Predicted effects of side-chain replacements in a nanobody against a Thiothrix Xcc1710-like domain-containing protein

Target, the Xcc1710-like domain-containing protein from Thiothrix: MQFSEDQPQAAYLIQAYDSGWVQIQNQRLTRPFIVSGQTLISDWVTTSFEELQTEHLQALFALKPEVILIGCGDSPSLPTPAIYRALVEHGIGFELMTTDAACRTYTILLAEGRSVAAALFP

Starting nanobody binder (numbered sequentially, not by an antibody scheme): DVQLVESGGGLVQPGGSLRLSCAASESNLRGFFMAWYRQGPGEQRELVAVIYGDRYTQYADSVKGRFTISRDNAKNMVYLLMSNLRPEDTAVYYCNRAFGEPWGQGTQVTVSS

Computed backbone of the complex, before any changes:
């Protein structure tokens, strides 16, 4: 993993994670959000991960990333069958994990120059 | 405004150990991704170790198994324990938040017989 002063400065970078919040560009986000290198959607949904609906995924899909990360909160959780099916059918590789792991993985993938979009439940 | 101060460097023999410290004076480091970097003579600064808010750690291949990054949120400190030091570990070591915060003065580590 490589963090360098020469990294591009245009990306939305995650600075911190603790239970209940994620900090990006000096903003602390406490509600579910979507982030990619070029886009931050800070008011994505008001539902919990367990109540997520397939239409909510459209904002994530519209970013057309190479990989999708979903951070489902403090503990591992399975998506509903409908959400899982929608992710599989969209055809972009995806990983579900806890939000802290997703923040870490997002950071690693951005540092590697990968196109990643993350939907994160703080 | 965050000010990070590195300390604990020095001269050490090959095979020796040092513990570097990183102190923040004006803000709480809890949750922040923190890293140690190093810069040898005439070299670019390179990432050595990262500790994430959830205490997960990652290391450069050159130091895996020899260095340990840790944090103490109660003391607002980040540490780098360096063991089995080699001459190629000679560098100025810097602590920073990930992603290009202003750099401090660093702490010099010199490994020489």
């Amino acid at each position: 993993m490589q963090f360098s002063e020469d990294q591009p400065q245009a990306a939305y970078l995650i600075q911190a994670y603790d239970s209940g919040w994620v900090q990006i560009q000096n903003q602390r986000l406490t509600r579910p959000f979507i982030v990619s290198g070029q886009t931050l959607i800070s008011d994505w949904v008001t539902t919990s991960f367990e109540e997520l609906q397939t239409e909510h995924l459209q904002a994530l899909f519209a970013l057309k990333p190479e990989v999708i990360l979903i951070g489902c909160g403090d503990s591992p959780s399975l998506p509903t069958p409908a959400i899982y099916r929608a992710l599989v059918e969209h055809g972009i590789g995806f990983e579900l994990m806890t939000t802290d792991a997703a923040c870490r993985t997002y950071t690693i993938l951005l540092a590697e120059g990968r196109s990643v979009a993350a939907a994160l439940f703080p | 405004d965050v000010q990070l101060v590195e300390s604990g460097g020095g001269l050490v023999q090959p095979g020796g150990s040092l513990r570097l410290s990183c102190a923040a004076s004006e803000s709480n480091l809890r949750g922040f991704f923190m890293a140690w970097y190093r810069q040898g003579p005439g070299e670019q600064r390179e990432l050595v170790a990262v500790i994430y808010g959830d205490r997960y750690t990652q290391y450069a291949d050159s130091v895996k198994g020899r260095f340990t990054i840790s944090r103490d949120n109660a003391k607002n400190m980040v540490y780098l324990l360096m063991s089995n030091l080699r001459p190629e570990d000679t560098a100025v070591y810097y602590c920073n938040r990930a992603f290009g915060e202003p750099w401090g003065q660093g702490t010099q580590v010199t490994v020489s017989s």

All structures and changes in binding are computed predictions, not measurements.

1. If binder replacement Tyr56→Val is tested, it should fall behind the parent sequence, here the starting nanobody. In CDR2, Tyr56 rests against target Arg104, whereas the variant cannot be placed reliably on the target. Valine may be too short to cover the arginine as a flat ring can. Tyr56 stays.

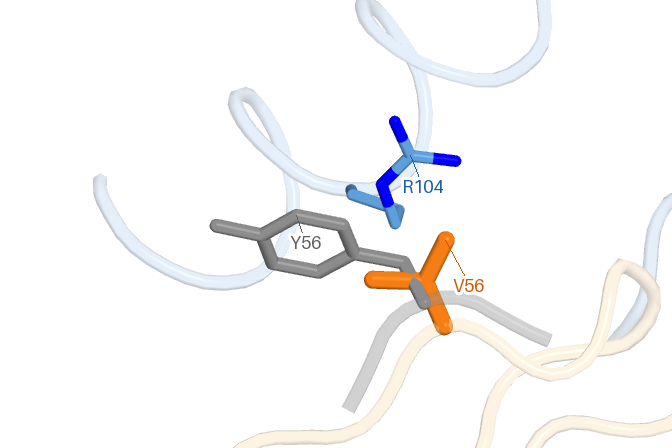
Tyr56→Val beside target Arg104, with the old side chain gray, the new one orange and the target blue. In every panel, a dashed line is a polar contact in that particular model; only those that persist from model to model count as bonds in the text.

2. For Gly31→His, Tyr52→Phe and Ala98→Pro together, the prediction is an improvement. His31 in CDR1 keeps the backbone hydrogen bond with target Tyr17 and adds packing against target Asp18 and Trp21. Phe52 in CDR2 retains target Arg104 and Thr107 and adds Ile108, a helical patch that may suit the less polar ring. Pro98 in CDR3 gains target Thr107. Elsewhere, binder Asp61 gains target Met1, while binder Arg30 loses its salt bridge to target Asp18. No replacement can be credited alone, and all three enter the parent sequence.

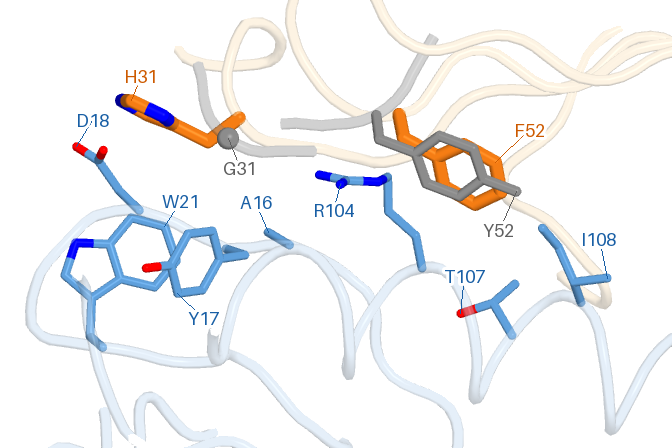
Gly31→His and Tyr52→Phe with target Tyr17, Asp18, Trp21, Arg104, Thr107 and Ile108.

3. The computed consequence of Phe33→Tyr for complex formation is a gain. Either CDR1 residue lies against target Ile14, Cys103 and Thr107 and pairs its backbone with target Gln15, so the contacts do not explain the hydroxyl's benefit. Tyr33 is carried forward.

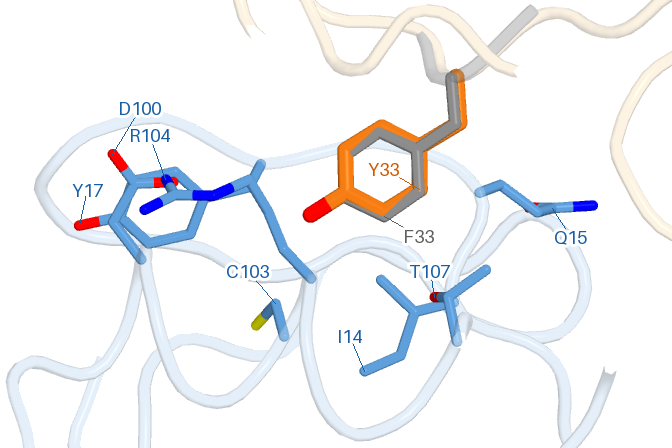
Phe33→Tyr among target Ile14, Gln15, Cys103 and Thr107.

4. A variant carrying Gln58→Tyr is expected to trail the parent sequence. Both CDR2 side chains contact only target Ile108, so the ring may add bulk without a compensating interaction. Gln58 stays.

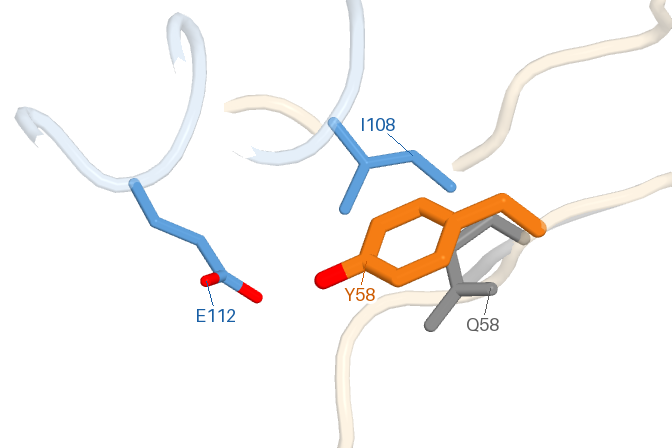
Gln58→Tyr near target Ile108 and Glu112.

5. For Phe32→Met, Phe52→Pro and Tyr56→Ser, the prediction is a large setback. Three binder rings disappear: Phe32 from target Gln15, Ala16 and Gln23, and the CDR2 pair from the target helix bearing Arg104. No dependable complex emerges. Lost packing or loop distortion by proline could be responsible, and the variant is dropped.

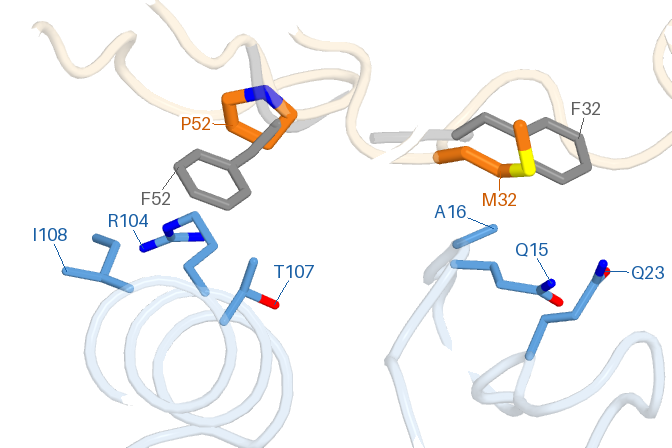
Phe52→Pro and Phe32→Met overlaid on the parent pose, near target Ala16, Gln23, Arg104 and Ile108.

6. The modelled effect of Phe32→Tyr, Arg97→Lys and Phe99→Val on binding is a large loss. In the parent's CDR3, Phe99 covers hydrophobic target residues Leu13, Leu110 and Ala111, while Arg97 only grazes target Gln15 and Asn26. The variant has no well-defined placement, and the CDR3 changes cannot be separated from the hydroxyl added in CDR1. None is kept.

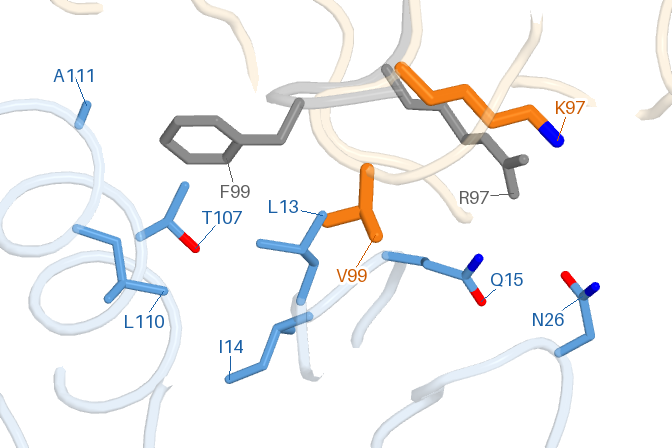
Phe99→Val and Arg97→Lys overlaid on the parent pose, near target Leu13, Gln15, Asn26 and Ala111.

7. If His31→Gly, Pro98→Tyr and Phe99→Gly are tested together, they should come out about level with the parent sequence. Gly31 keeps its backbone bond but gives up target Asp18 and Trp21. Tyr98 contacts target Leu13 and Thr107, and Gly99 makes a backbone hydrogen bond to target Gln15. These CDR3 contacts may offset the lost packing. The parent sequence is unchanged.

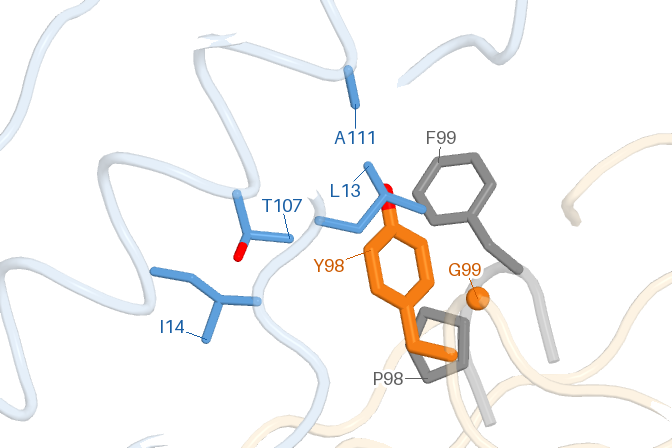
Phe99→Gly and Pro98→Tyr near target Leu13, Thr107 and Ala111, with the parent overlaid on the new pose.

8. Tyr33→Gly, Phe52→Tyr and Arg97→Gly amount to a large predicted setback. The variant lacks the ring that covers target Ile14, Cys103 and Thr107, and yields no convincing binding mode. Two new glycines could also loosen the loops, although no cause is isolated. All three are discarded.

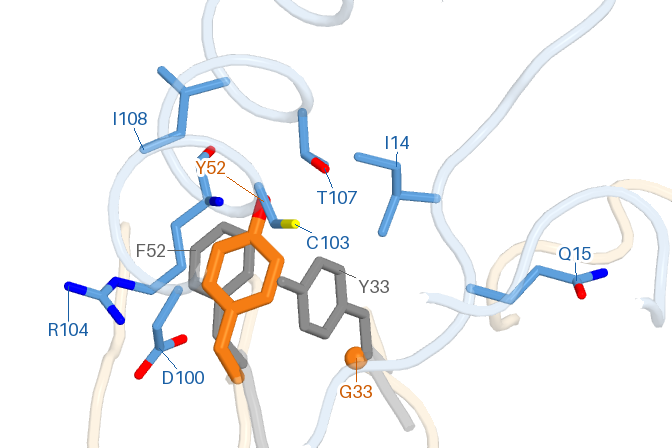
Tyr33→Gly and Phe52→Tyr overlaid on the parent pose, near target Ile14, Cys103, Arg104 and Thr107.

9. For complex formation, Phe32→Leu, Phe52→Tyr and Pro98→Tyr bring a large computed loss. They remove a ring from the target's strands, add a hydroxyl near its helix and release a proline constraint beside target Thr107. Without a reliable complex, their shares remain unclear. The parent sequence stands.

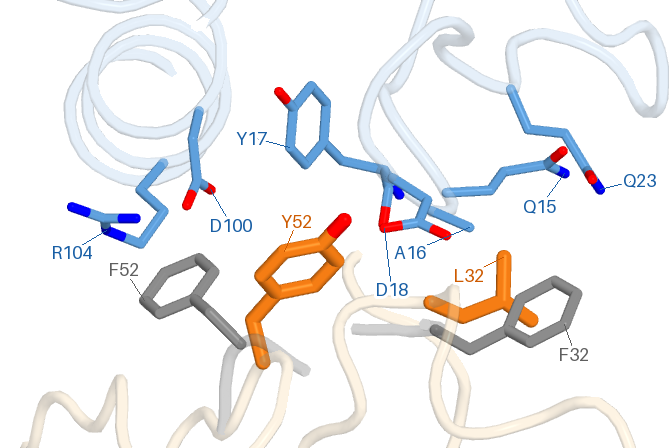
Phe52→Tyr and Phe32→Leu overlaid on the parent pose, near target Gln15, Ala16, Gln23 and Arg104.

10. Tested alone, Phe99→Ile should fall far behind the parent sequence. The ring against target Leu13, Leu110 and Ala111 is gone, and the binder's placement becomes uncertain. Because variant 7 tolerates glycine here, the difficulty may be β-branching, which isoleucine shares with the valine of variant 6. Phe99 stays.

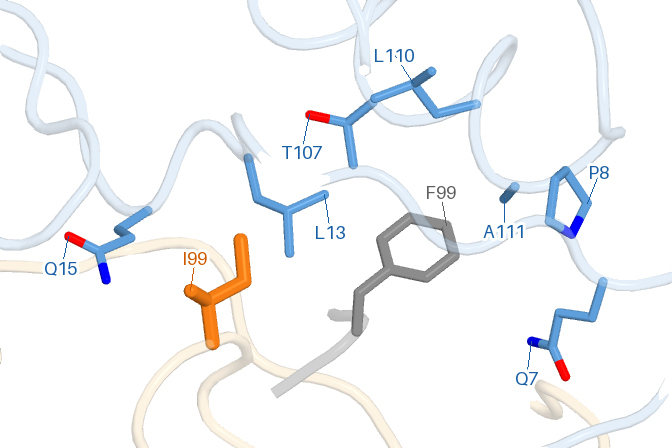
Phe99→Ile overlaid on the parent pose, near target Leu13, Leu110 and Ala111.

11. For His31→Asn, the prediction is a large setback. Histidine lies against target Asp18 and Trp21, while asparagine gives no trustworthy complex. Lost packing is an incomplete explanation, since the starting nanobody and variant 7 both dock with glycine here. His31 stays.

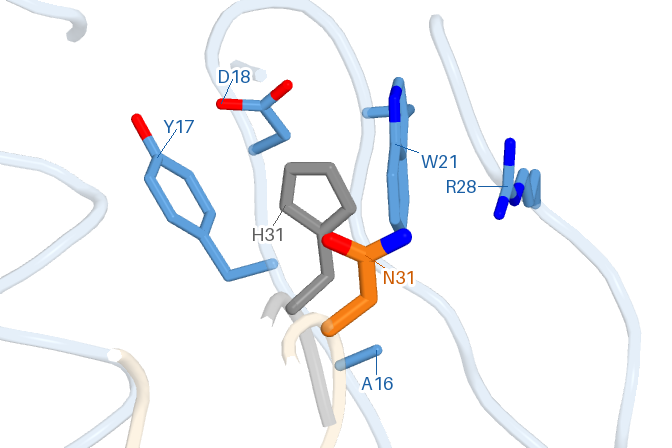
His31→Asn overlaid on the parent pose, near target Tyr17, Asp18 and Trp21.

12. The modelled consequence of Arg30→Lys, Phe32→Tyr and Phe99→Gly is a gain in binding. CDR1 position 30 has no persistent contact before or after. Tyr32 keeps target Ala16 and Gln23 but loses Gln15. Gly99 only brushes target Leu13 and Gln15, while binder Pro98 shifts from target Thr107 to Leu13, suggesting that CDR3 settles differently. Individual contributions are unresolved, and all three are carried forward.

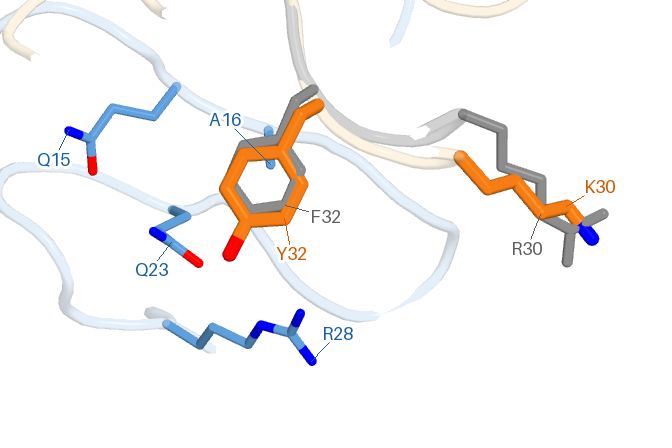
Phe32→Tyr and Arg30→Lys with target Gln15, Ala16, Gln23 and Arg28.

13. In this background, Gln58→Tyr is expected to come out ahead of the parent sequence. Glutamine contacts only target Ile108, but the ring now spans target Ile108, Ala111 and Glu112. The contrast with variant 4 suggests that the intervening replacements give it access to the next helical turn, perhaps because binder Phe99 no longer occupies target Ala111. Tyr58 is adopted.

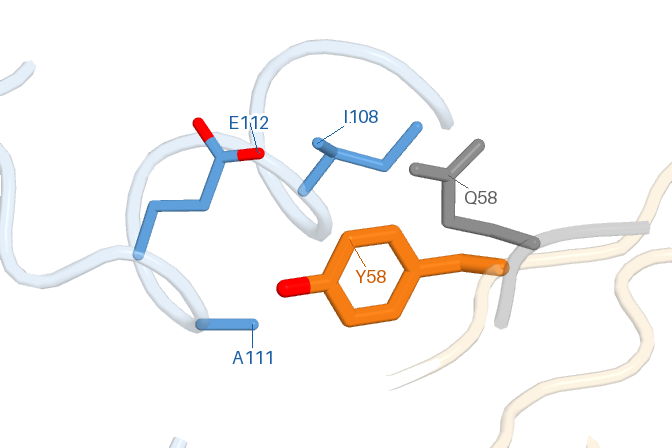
Gln58→Tyr with target Ile108, Ala111 and Glu112.

14. His31→Arg, Pro98→Leu and Gly99→Pro add up to a predicted setback. Arg31 forms a salt bridge with target Asp18 but leaves target Trp21. Leu98 makes only glancing contacts, losing proline's packing against target Leu13 and backbone bond to target Gln15, although Pro99 contacts both. Binder Arg97 loses its hydrogen bond to target Asn26. The new contacts apparently do not repay these losses, and the variant is dropped.

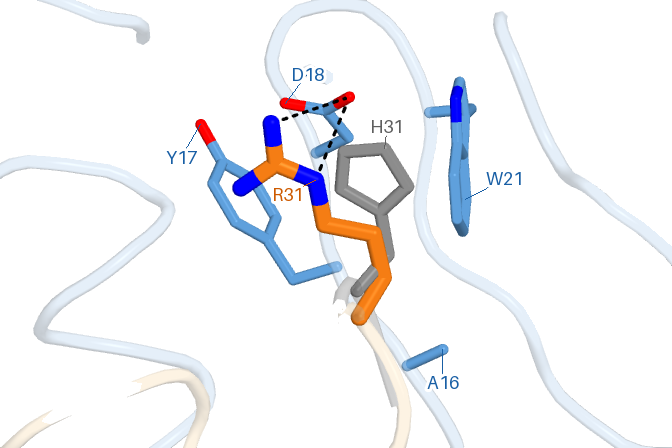
His31→Arg with target Ala16, Tyr17, Asp18 and Trp21.

15. The computed effect of Phe52→Glu on complex formation is a large loss. Phenylalanine covers target Arg104, Thr107 and Ile108, whereas glutamate produces no credible docking. Despite the arginine's positive charge, this patch seems to need nonpolar surface more than a carboxylate. Phe52 stays.

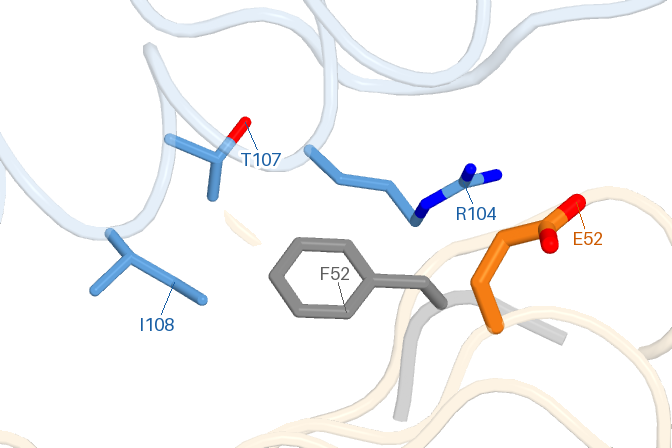
Phe52→Glu near target Arg104, Thr107 and Ile108.

16. If Phe52→Tyr, Tyr56→His and Pro98→Ala are tested together, they should finish far behind the parent sequence. Tyr52 hydrogen-bonds to the backbone of target Arg104 but loses target Thr107 and Ile108. His56 retains target Arg104, Ala98 merely skims target Ile14 and Gln15, and binder Tyr58 loses target Ala111 and Glu112. Reduced packing probably outweighs the new bond. None is kept.

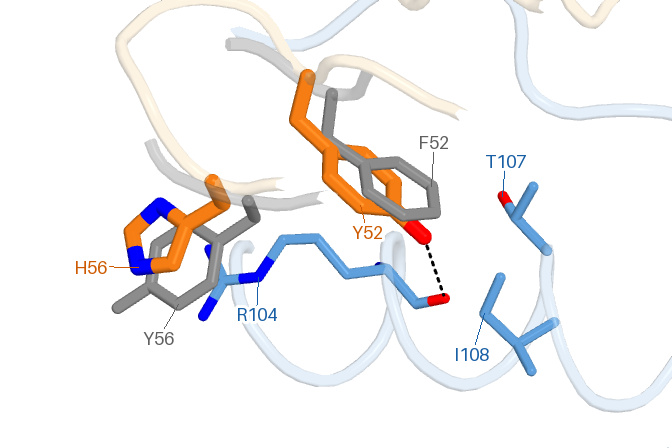
Phe52→Tyr and Tyr56→His with target Arg104, Thr107 and Ile108.

The best design overall is variant 13, which has a confidently modelled interface and is predicted to bind far better than the starting nanobody: DVQLVESGGGLVQPGGSLRLSCAASESNLKHYYMAWYRQGPGEQRELVAVIFGDRYTYYADSVKGRFTISRDNAKNMVYLLMSNLRPEDTAVYYCNRPGGEPWGQGTQVTVSS

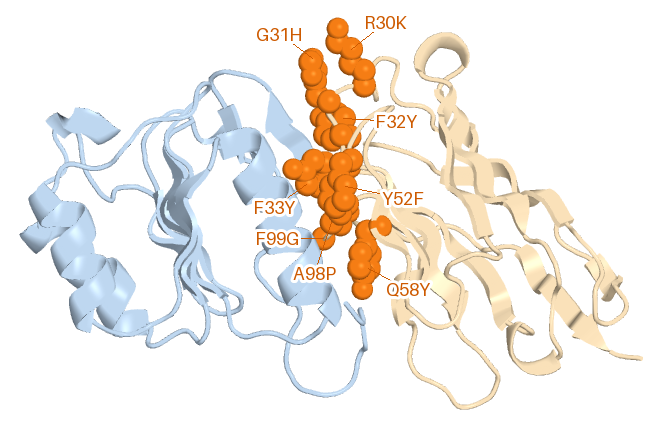
The final complex, with the target pale blue, the binder pale orange and side chains that differ from the start as orange spheres.

The predictions favor a binder that combines backbone pairing along a target strand with aromatic packing on a target helix. In CDR1, His31 and Tyr33 bond to the backbones of target Tyr17 and Gln15. Histidine at 31 also reaches target Trp21, a ring at 32 covers target Ala16, and tyrosine is preferred to phenylalanine at 33. In CDR2, the favored rings are Phe52 on target Arg104, Thr107 and Ile108, Tyr56 on target Arg104, and Tyr58 provided it reaches target Ala111 and Glu112. In CDR3, Arg97 bonds to target Asn26 and Pro98 meets target Leu13 and Gln15, followed by a small Gly99.

The predictions disfavor asparagine at binder position 31, glutamate at 52, valine at 56 and isoleucine at 99. Losing the ring at 32 or 33, or restoring Tyr52, also fares poorly, though each is seen only alongside other replacements. Preserved packing generally appears preferable to a new salt bridge or hydrogen bond gained at its expense.